# A nanobody against a Paenibacillus BC1872 family protein

The target was a BC1872 family protein from Paenibacillus, or possibly one domain of it.

Target sequence: MNRDEVIAKWNSMSPREWDAWVGETVLNMKPGYNKNLNRHGWTTGERRWSSSIPGFTKDISAAWEVLKKFKTYQITYSESGFSHSGMEYRVIVGRNQDVAYSDIETEAICLAALIAVLTQGEGITE

Starting nanobody (VHH): QVQLVESGGGLVQVGGSLRLSCVVSGSIFSNRAVGWYRQAPGKRREMVADIASSGNTYYAGSVKGRFTISRDNAKKTSYLQMNNVKPEDTGVYYCRLYSTRSYWGQGTQVTVSS

Computed backbone of the complex, before any changes:
Amino acid sequence: MNRDEVIAKWNSMSPREWDAWVGETVLNMKPGYNKNLNRHGWTTGERRWSSSIPGFTKDISAAWEVLKKFKTYQITYSESGFSHSGMEYRVIVGRNQDVAYSDIETEAICLAALIAVLTQGEGITE
Amino acid sequence: QVQLVESGGGLVQVGGSLRLSCVVSGSIFSNRAVGWYRQAPGKRREMVADIASSGNTYYAGSVKGRFTISRDNAKKTSYLQMNNVKPEDTGVYYCRLYSTRSYWGQGTQVTVSS
């Protein structure tokens, strides 16, 4: 996907859908069924199972787990907003310095991470 | 230009019902998720319910089973049906259109009286 396609998809989703997308894409979480509990939930491939996805776009502690997947990151706050977007937060992640803006810090973190992962290898192979 | 206007707030007795409306101007409503938030004095604004463009809904635990969010794409409107209201439901209710830039309404006051 390119950046504009990631943003367009984000704009069509709810926060619950954002959290699922982040978990699946950035943290490699997968839907899983727990036979002992007769319930659907989520796994990380580390043999951890949970009945719910973390609130990556709502909870700063969960958002930090997303951000920590990148070796480099920058979070910048501007009370008056960034001039071209008007939004108060800018998040830059990764070697390619993928950028997202939002009025909400946790959402900016998650969107930047999605852009970084979804645009890195899609159209570019060796 | 996108503008959101909430209406339907007011005084309601404990256990009563109230229906809030959020009318969205602009062309982007039908492909965006909509959320309802509330803020009591001295508290942070909190999510109450949201509805995806697909129609999938989500509710905060404090309102689940009492509130229902819906949308009418033809009218570019989201509704929040509040049933069995409690004193803790008192606050200013805001609608939000989800995108990279958040769009918020001006808010509508809901006051639950005993």

Both chains are numbered sequentially, without an antibody numbering scheme. The target site comprised the helices and connecting loop between I7 and W18, loop residues S85 and M87, and a strand, loop and helix between Y101 and L111.

All structures were computed, and every effect on binding was a model's judgment of the interface, not a measurement. Each candidate carried mutations in the nanobody and was compared with the incumbent, the best design so far.

## The three CDRs and their neighbours

The starting binder was altered by R32F+A52S, and its predicted grip on the target tightened greatly. The start had no reliable modelled pose, whereas this candidate docked with F32 of CDR1 against the target's N11 and S52 of CDR2 grazing the target's S12 and E17. A phenyl ring may have offered N11 a firmer surface than a flexible arginine, but the two mutations could not be credited separately. This candidate became the incumbent.

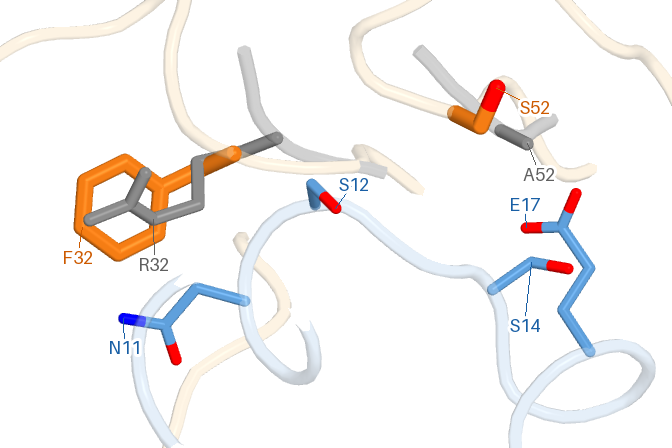
R32F+A52S near the target's N11, S12 and E17, with old side chains in gray, new ones in orange and target residues in blue. In every panel, a dashed line is a polar contact in that particular model; only those that persist from model to model count as bonds in the text.

Scoring T100V+S102F suggested far poorer binding. In the incumbent's CDR3, T100 rested on the target's I7 and L111, while S102 brushed the target's D103, I104 and E107. The candidate had no dependable pose. Valine preserves threonine's shape without its hydroxyl, and phenylalanine is much bulkier than serine, so lost polarity or crowding could have been responsible.

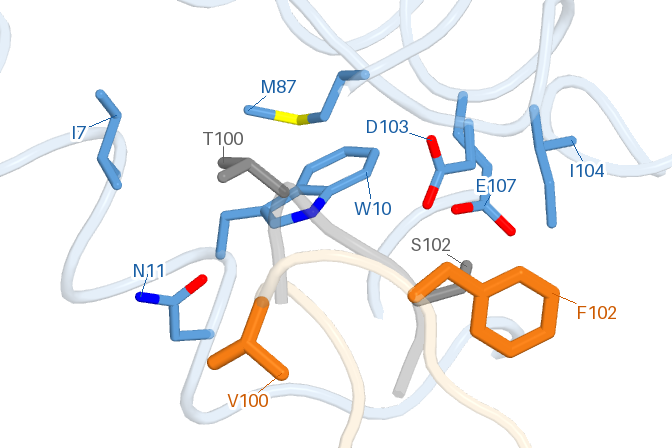
T100V+S102F laid onto the incumbent's pose, near the target's I7, N11, D103 and E107.

Once R96I+R101I was in the sequence, expected affinity was much lower. The binder's R96 had formed a salt bridge with the target's E107, and its R101 had hydrogen-bonded to the backbone of the target's S85 while lying against M87. Isoleucine can supply neither the charge nor the hydrogen bond, which plausibly explains why the model could no longer place the binder.

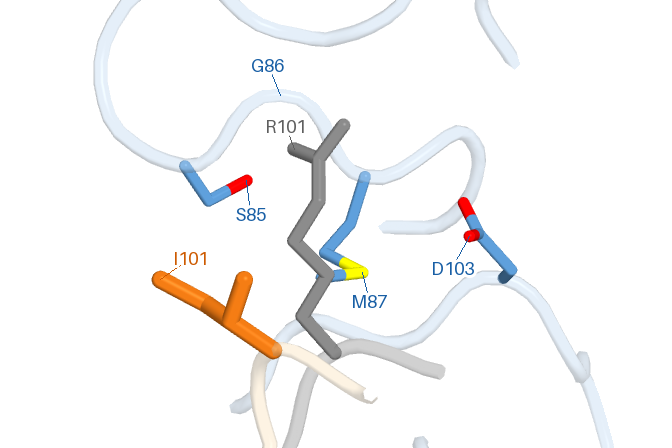
R101I beside the target's S85, M87 and D103.

## CDR1 and CDR2 along the N11 to E17 stretch

The incumbent was altered by S52V+Y58F, which greatly loosened its modelled grip. The binder's Y58 had lain across the target's S14, R16 and E17 and hydrogen-bonded to E17, which S52 also lightly touched. Both mutations removed a hydroxyl near that carboxylate, and no convincing pose remained. The glutamate may have needed polar neighbours.

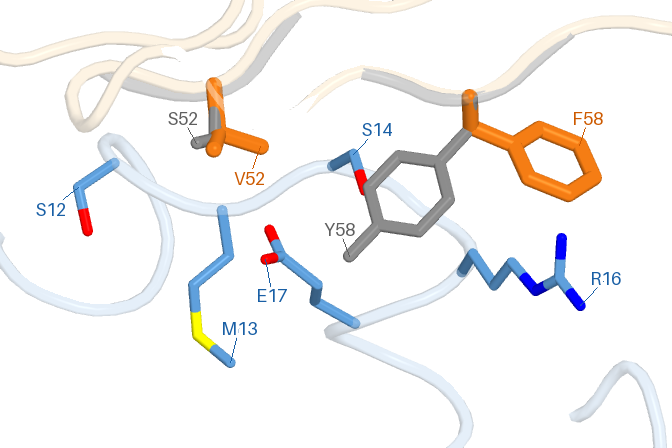
S52V+Y58F laid onto the incumbent's pose, near the target's S12, S14, R16 and E17.

Scoring N31I+S52A pointed to much weaker binding. The binder's I31 skimmed the target's N11 and S12 just as N31 had, and A52 kept serine's faint contacts while adding one with the target's S14. These small differences did not explain the drop. Position 52 had reverted to its starting residue, but the accompanying N31I prevented any conclusion about serine alone.

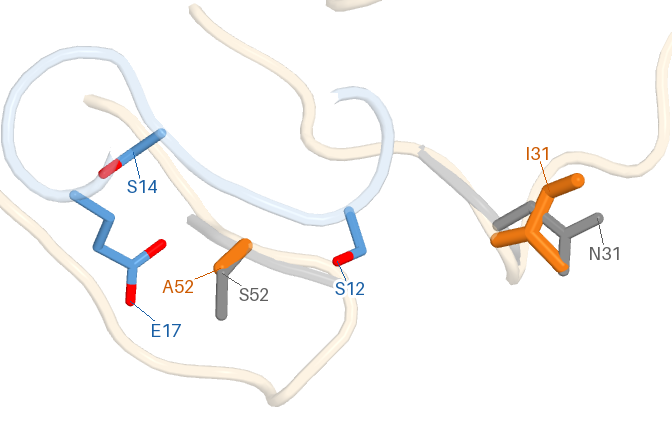
N31I+S52A beside the target's S12, S14 and E17.

With A33P in the sequence, predicted affinity fell sharply. The binder's A33 had made a backbone-to-backbone hydrogen bond with the target's N11 and nestled against M13. Proline lacks an amide hydrogen and restricts backbone geometry, so it probably disrupted this pairing, and the candidate found no settled pose.

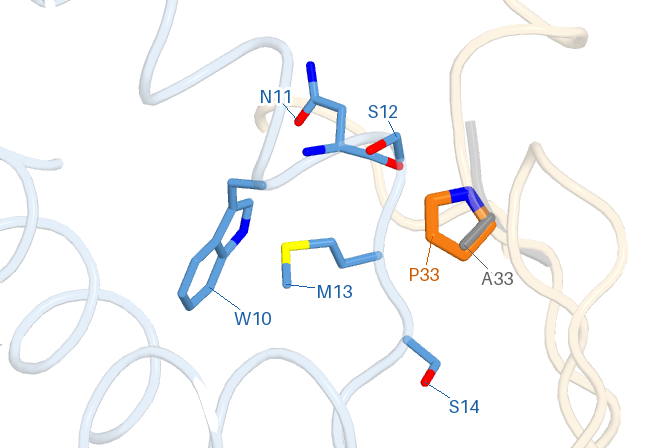
A33P laid onto the incumbent's pose, near the target's N11, S12 and M13.

## CDR3 beside the target's D103

The binder was altered by S102L, and its computed grip became far looser. Where serine had only brushed the target's D103, I104 and E107, leucine pressed against D103. Closer contact need not help: a hydrocarbon laid on a carboxylate can displace water without replacing its hydrogen bonds.

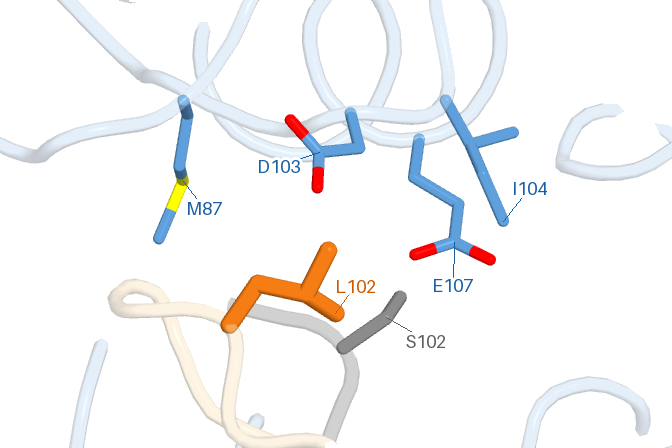
S102L near the target's D103, I104 and E107.

Scoring S102D suggested poorer binding. The new aspartate made a backbone hydrogen bond to the target's D103, and the binder's R101 gained a salt bridge with the same residue. Elsewhere, however, the binder's Y58 lost its contact with S14 and its hydrogen bond to E17, and T100 came off the target's L111. Local gains apparently cost more across the interface. Together with the leucine and phenylalanine candidates, this suggested that a small, neutral residue suited this acidic patch.

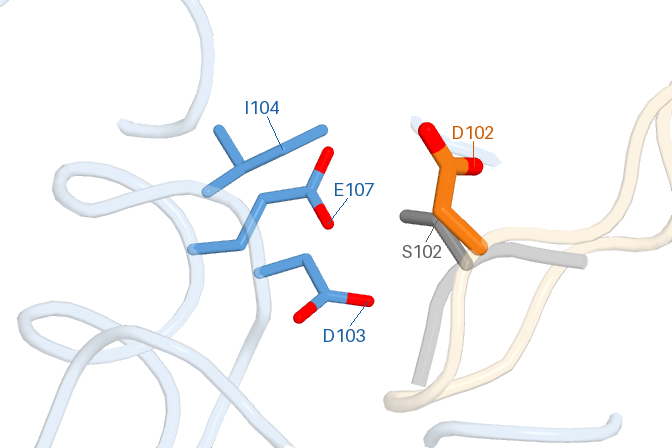
S102D near the target's D103, I104 and E107.

## Around the target's P15, E17 and W18

Once N56Y+Y98I was introduced, expected affinity was far lower. The binder's N56 had hydrogen-bonded to the target's E17, and Y98 had rested on the target's P15 and W18. Aromatic rings pack well against proline and tryptophan, and isoleucine offers no such flat face. That loss, or the replacement of a compact hydrogen-bond donor at 56, may have left the candidate without a reliable pose.

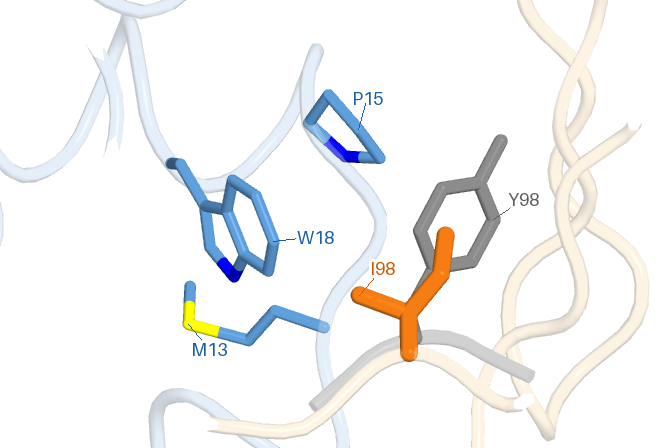
Y98I beside the target's M13, P15 and W18.

The incumbent was altered by N56G+Y58F, and its predicted hold weakened greatly. The binder's G56 made no lasting contact, and F58 retained only the packing on the target's R16. Both residues thus lost their hydrogen bonds to the target's E17, a likely cause of the decline, although their shares could not be separated.

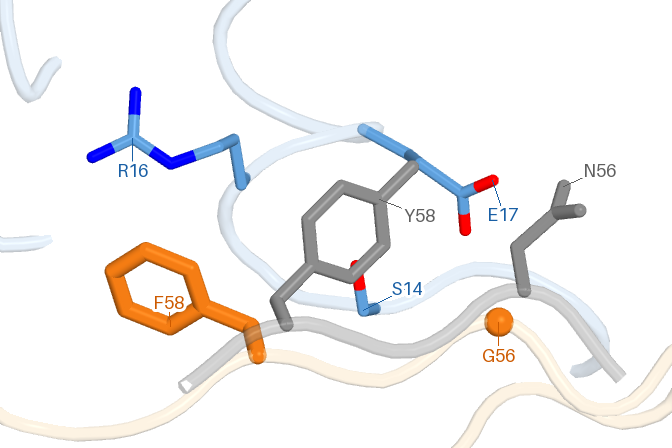
N56G+Y58F near the target's S14, R16 and E17.

## Near the target's I7, W10 and N11

Scoring S99Y indicated weaker binding. In CDR3, S99 had only grazed the target's W10 and N11, whereas tyrosine packed against N11. Meanwhile the binder's Y58 lost its packing on S14 and E17 and its hydrogen bond to E17. The large ring may have shifted the binder enough to disturb CDR2.

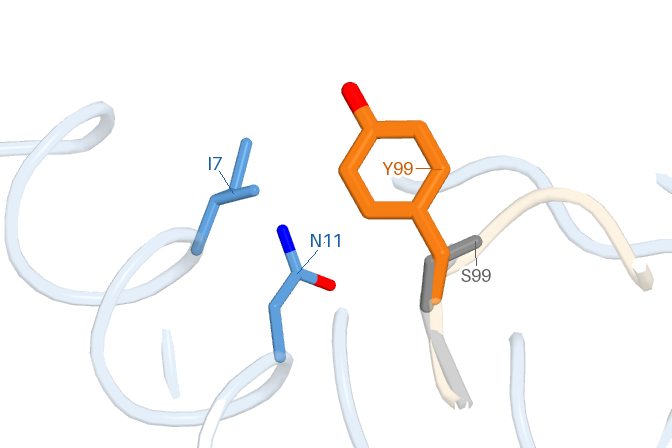
S99Y beside the target's I7 and N11.

With N31D+T100S in place, modelled affinity was much lower, and the pose became uncertain. The binder's N31 had made only glancing contact with the target's N11 and S12, while T100 had packed on I7 and L111. Serine lacks threonine's methyl group and may have covered those hydrophobic residues poorly, but the new charge at 31 could also have contributed.

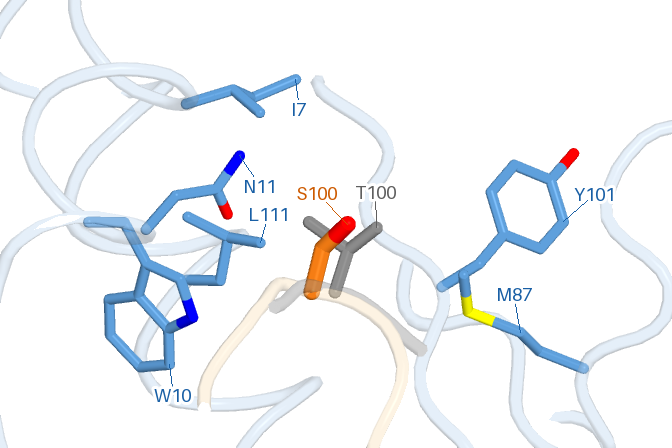
T100S near the target's I7, W10, M87 and L111.

The binder was altered by S99G, and its predicted grip tightened. In place of serine's faint contacts with the target's W10 and N11, glycine made a backbone hydrogen bond to W10. Having no side chain probably let the loop approach or bend more freely, a reading consistent with the setback from tyrosine. This candidate became the incumbent, carrying R32F+A52S+S99G forward.

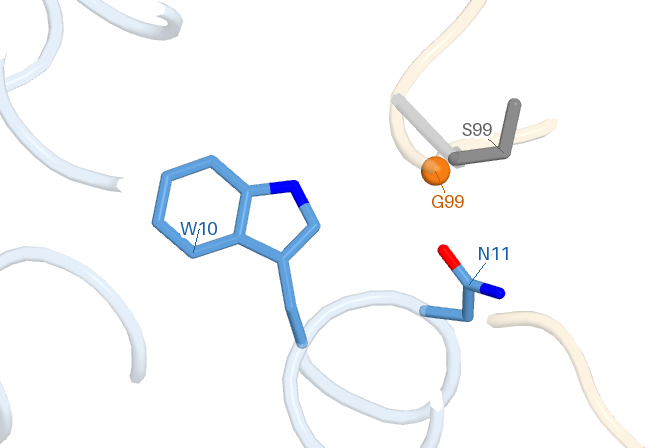
S99G beside the target's W10 and N11.

## Side chains facing the N11 to W18 stretch

Scoring F32Y+N56D suggested poorer binding than the incumbent's. The binder's Y32 packed on the target's N11 as phenylalanine had. At 56, however, a hydrogen bond to the target's E17 gave way to two negative charges lying close together. Repulsion was the likelier explanation, although the added hydroxyl at 32 was not tested alone.

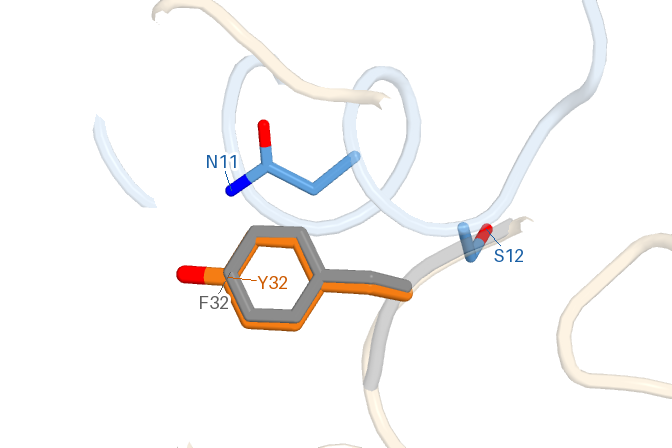
F32Y beside the target's N11 and S12.

Once Y98H was in the sequence, computed affinity dropped steeply. Histidine still lay against the target's P15 and W18, but the binder's neighbouring G99 lost its backbone hydrogen bond to W10. The smaller, more polar ring may have supported the loop less well than tyrosine.

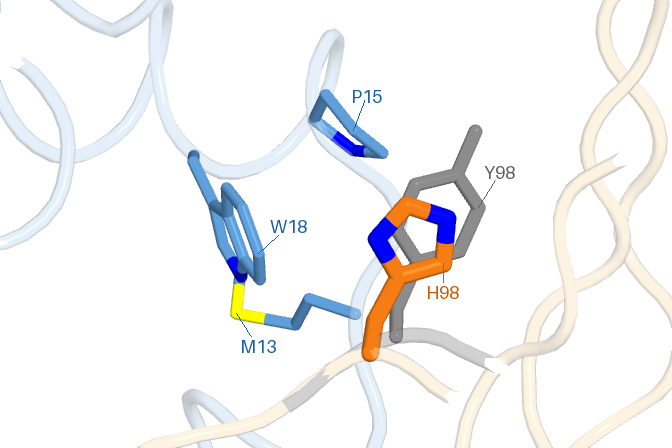
Y98H against the target's M13, P15 and W18.

The incumbent was altered by S52I+Y59R, and its expected grip loosened greatly. The binder's S52 had lightly touched the target's S12, S14 and E17, and Y59 had just reached the target's R16. No credible pose survived. Isoleucine may have crowded a polar spot, or the new arginine may have been repelled by R16.

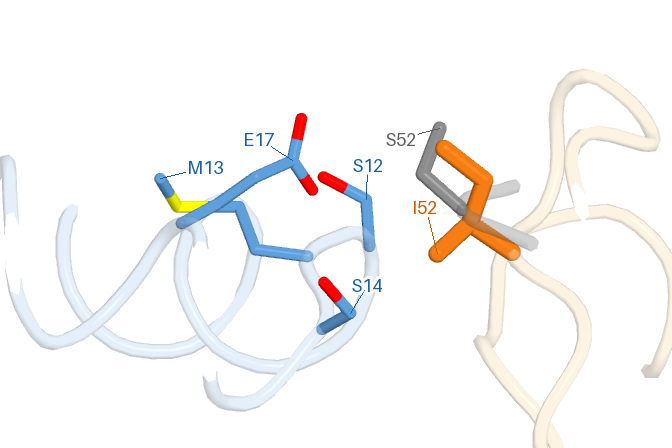
S52I near the target's S12, S14 and E17.

Scoring D50F+Y98I suggested much poorer binding, with no dependable pose. The binder's D50 had sat against the target's S14, where phenylalanine may have been too large, and Y98I again removed the ring from the target's P15 and W18. Neither mutation was isolated, though every candidate that replaced Y98 had fared badly in the predictions.

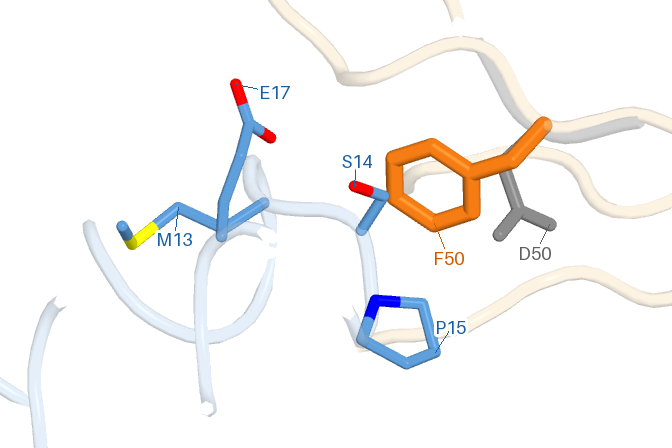
D50F laid onto the incumbent's pose, near the target's S14, P15 and E17.

## The interface as a whole

The best design was R32F+A52S+S99G. Its predicted binding was far better than that of the start, though the modelled interface carried only moderate confidence.

Final sequence: QVQLVESGGGLVQVGGSLRLSCVVSGSIFSNFAVGWYRQAPGKRREMVADISSSGNTYYAGSVKGRFTISRDNAKKTSYLQMNNVKPEDTGVYYCRLYGTRSYWGQGTQVTVSS

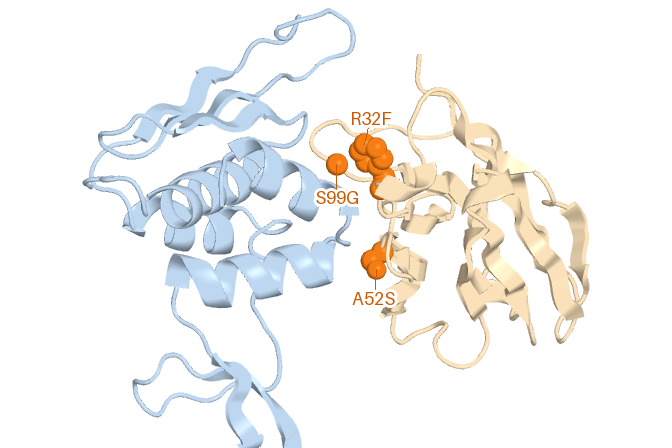
The whole final complex, with the target in pale blue, the binder in pale orange and side chains differing from the start as orange spheres.

The predictions favored a binder that met the target with its backbone as well as its side chains. The binder's A33, S53, G99 and T100 made backbone hydrogen bonds to the target's N11, S12, W10 and S102, respectively. Single mutations supported alanine over proline at 33, glycine at 99, tyrosine over histidine at 98 against P15 and W18, and serine over leucine or aspartate at 102.

Paired mutations gave less certain guidance. They favored an aromatic residue at 32 against the target's N11, a small polar residue at 52, and the hydrogen-bond donors N56 and Y58 facing the target's E17. They also favored keeping the binder's D50 against S14, T100 against L111, R96 paired with E107 and R101 against M87. The changes to avoid, on these predictions, were bulk at 52, 99 or 102, negative charge beside the target's E17 or D103, and new local contacts gained at the expense of Y58's hydrogen bond to E17.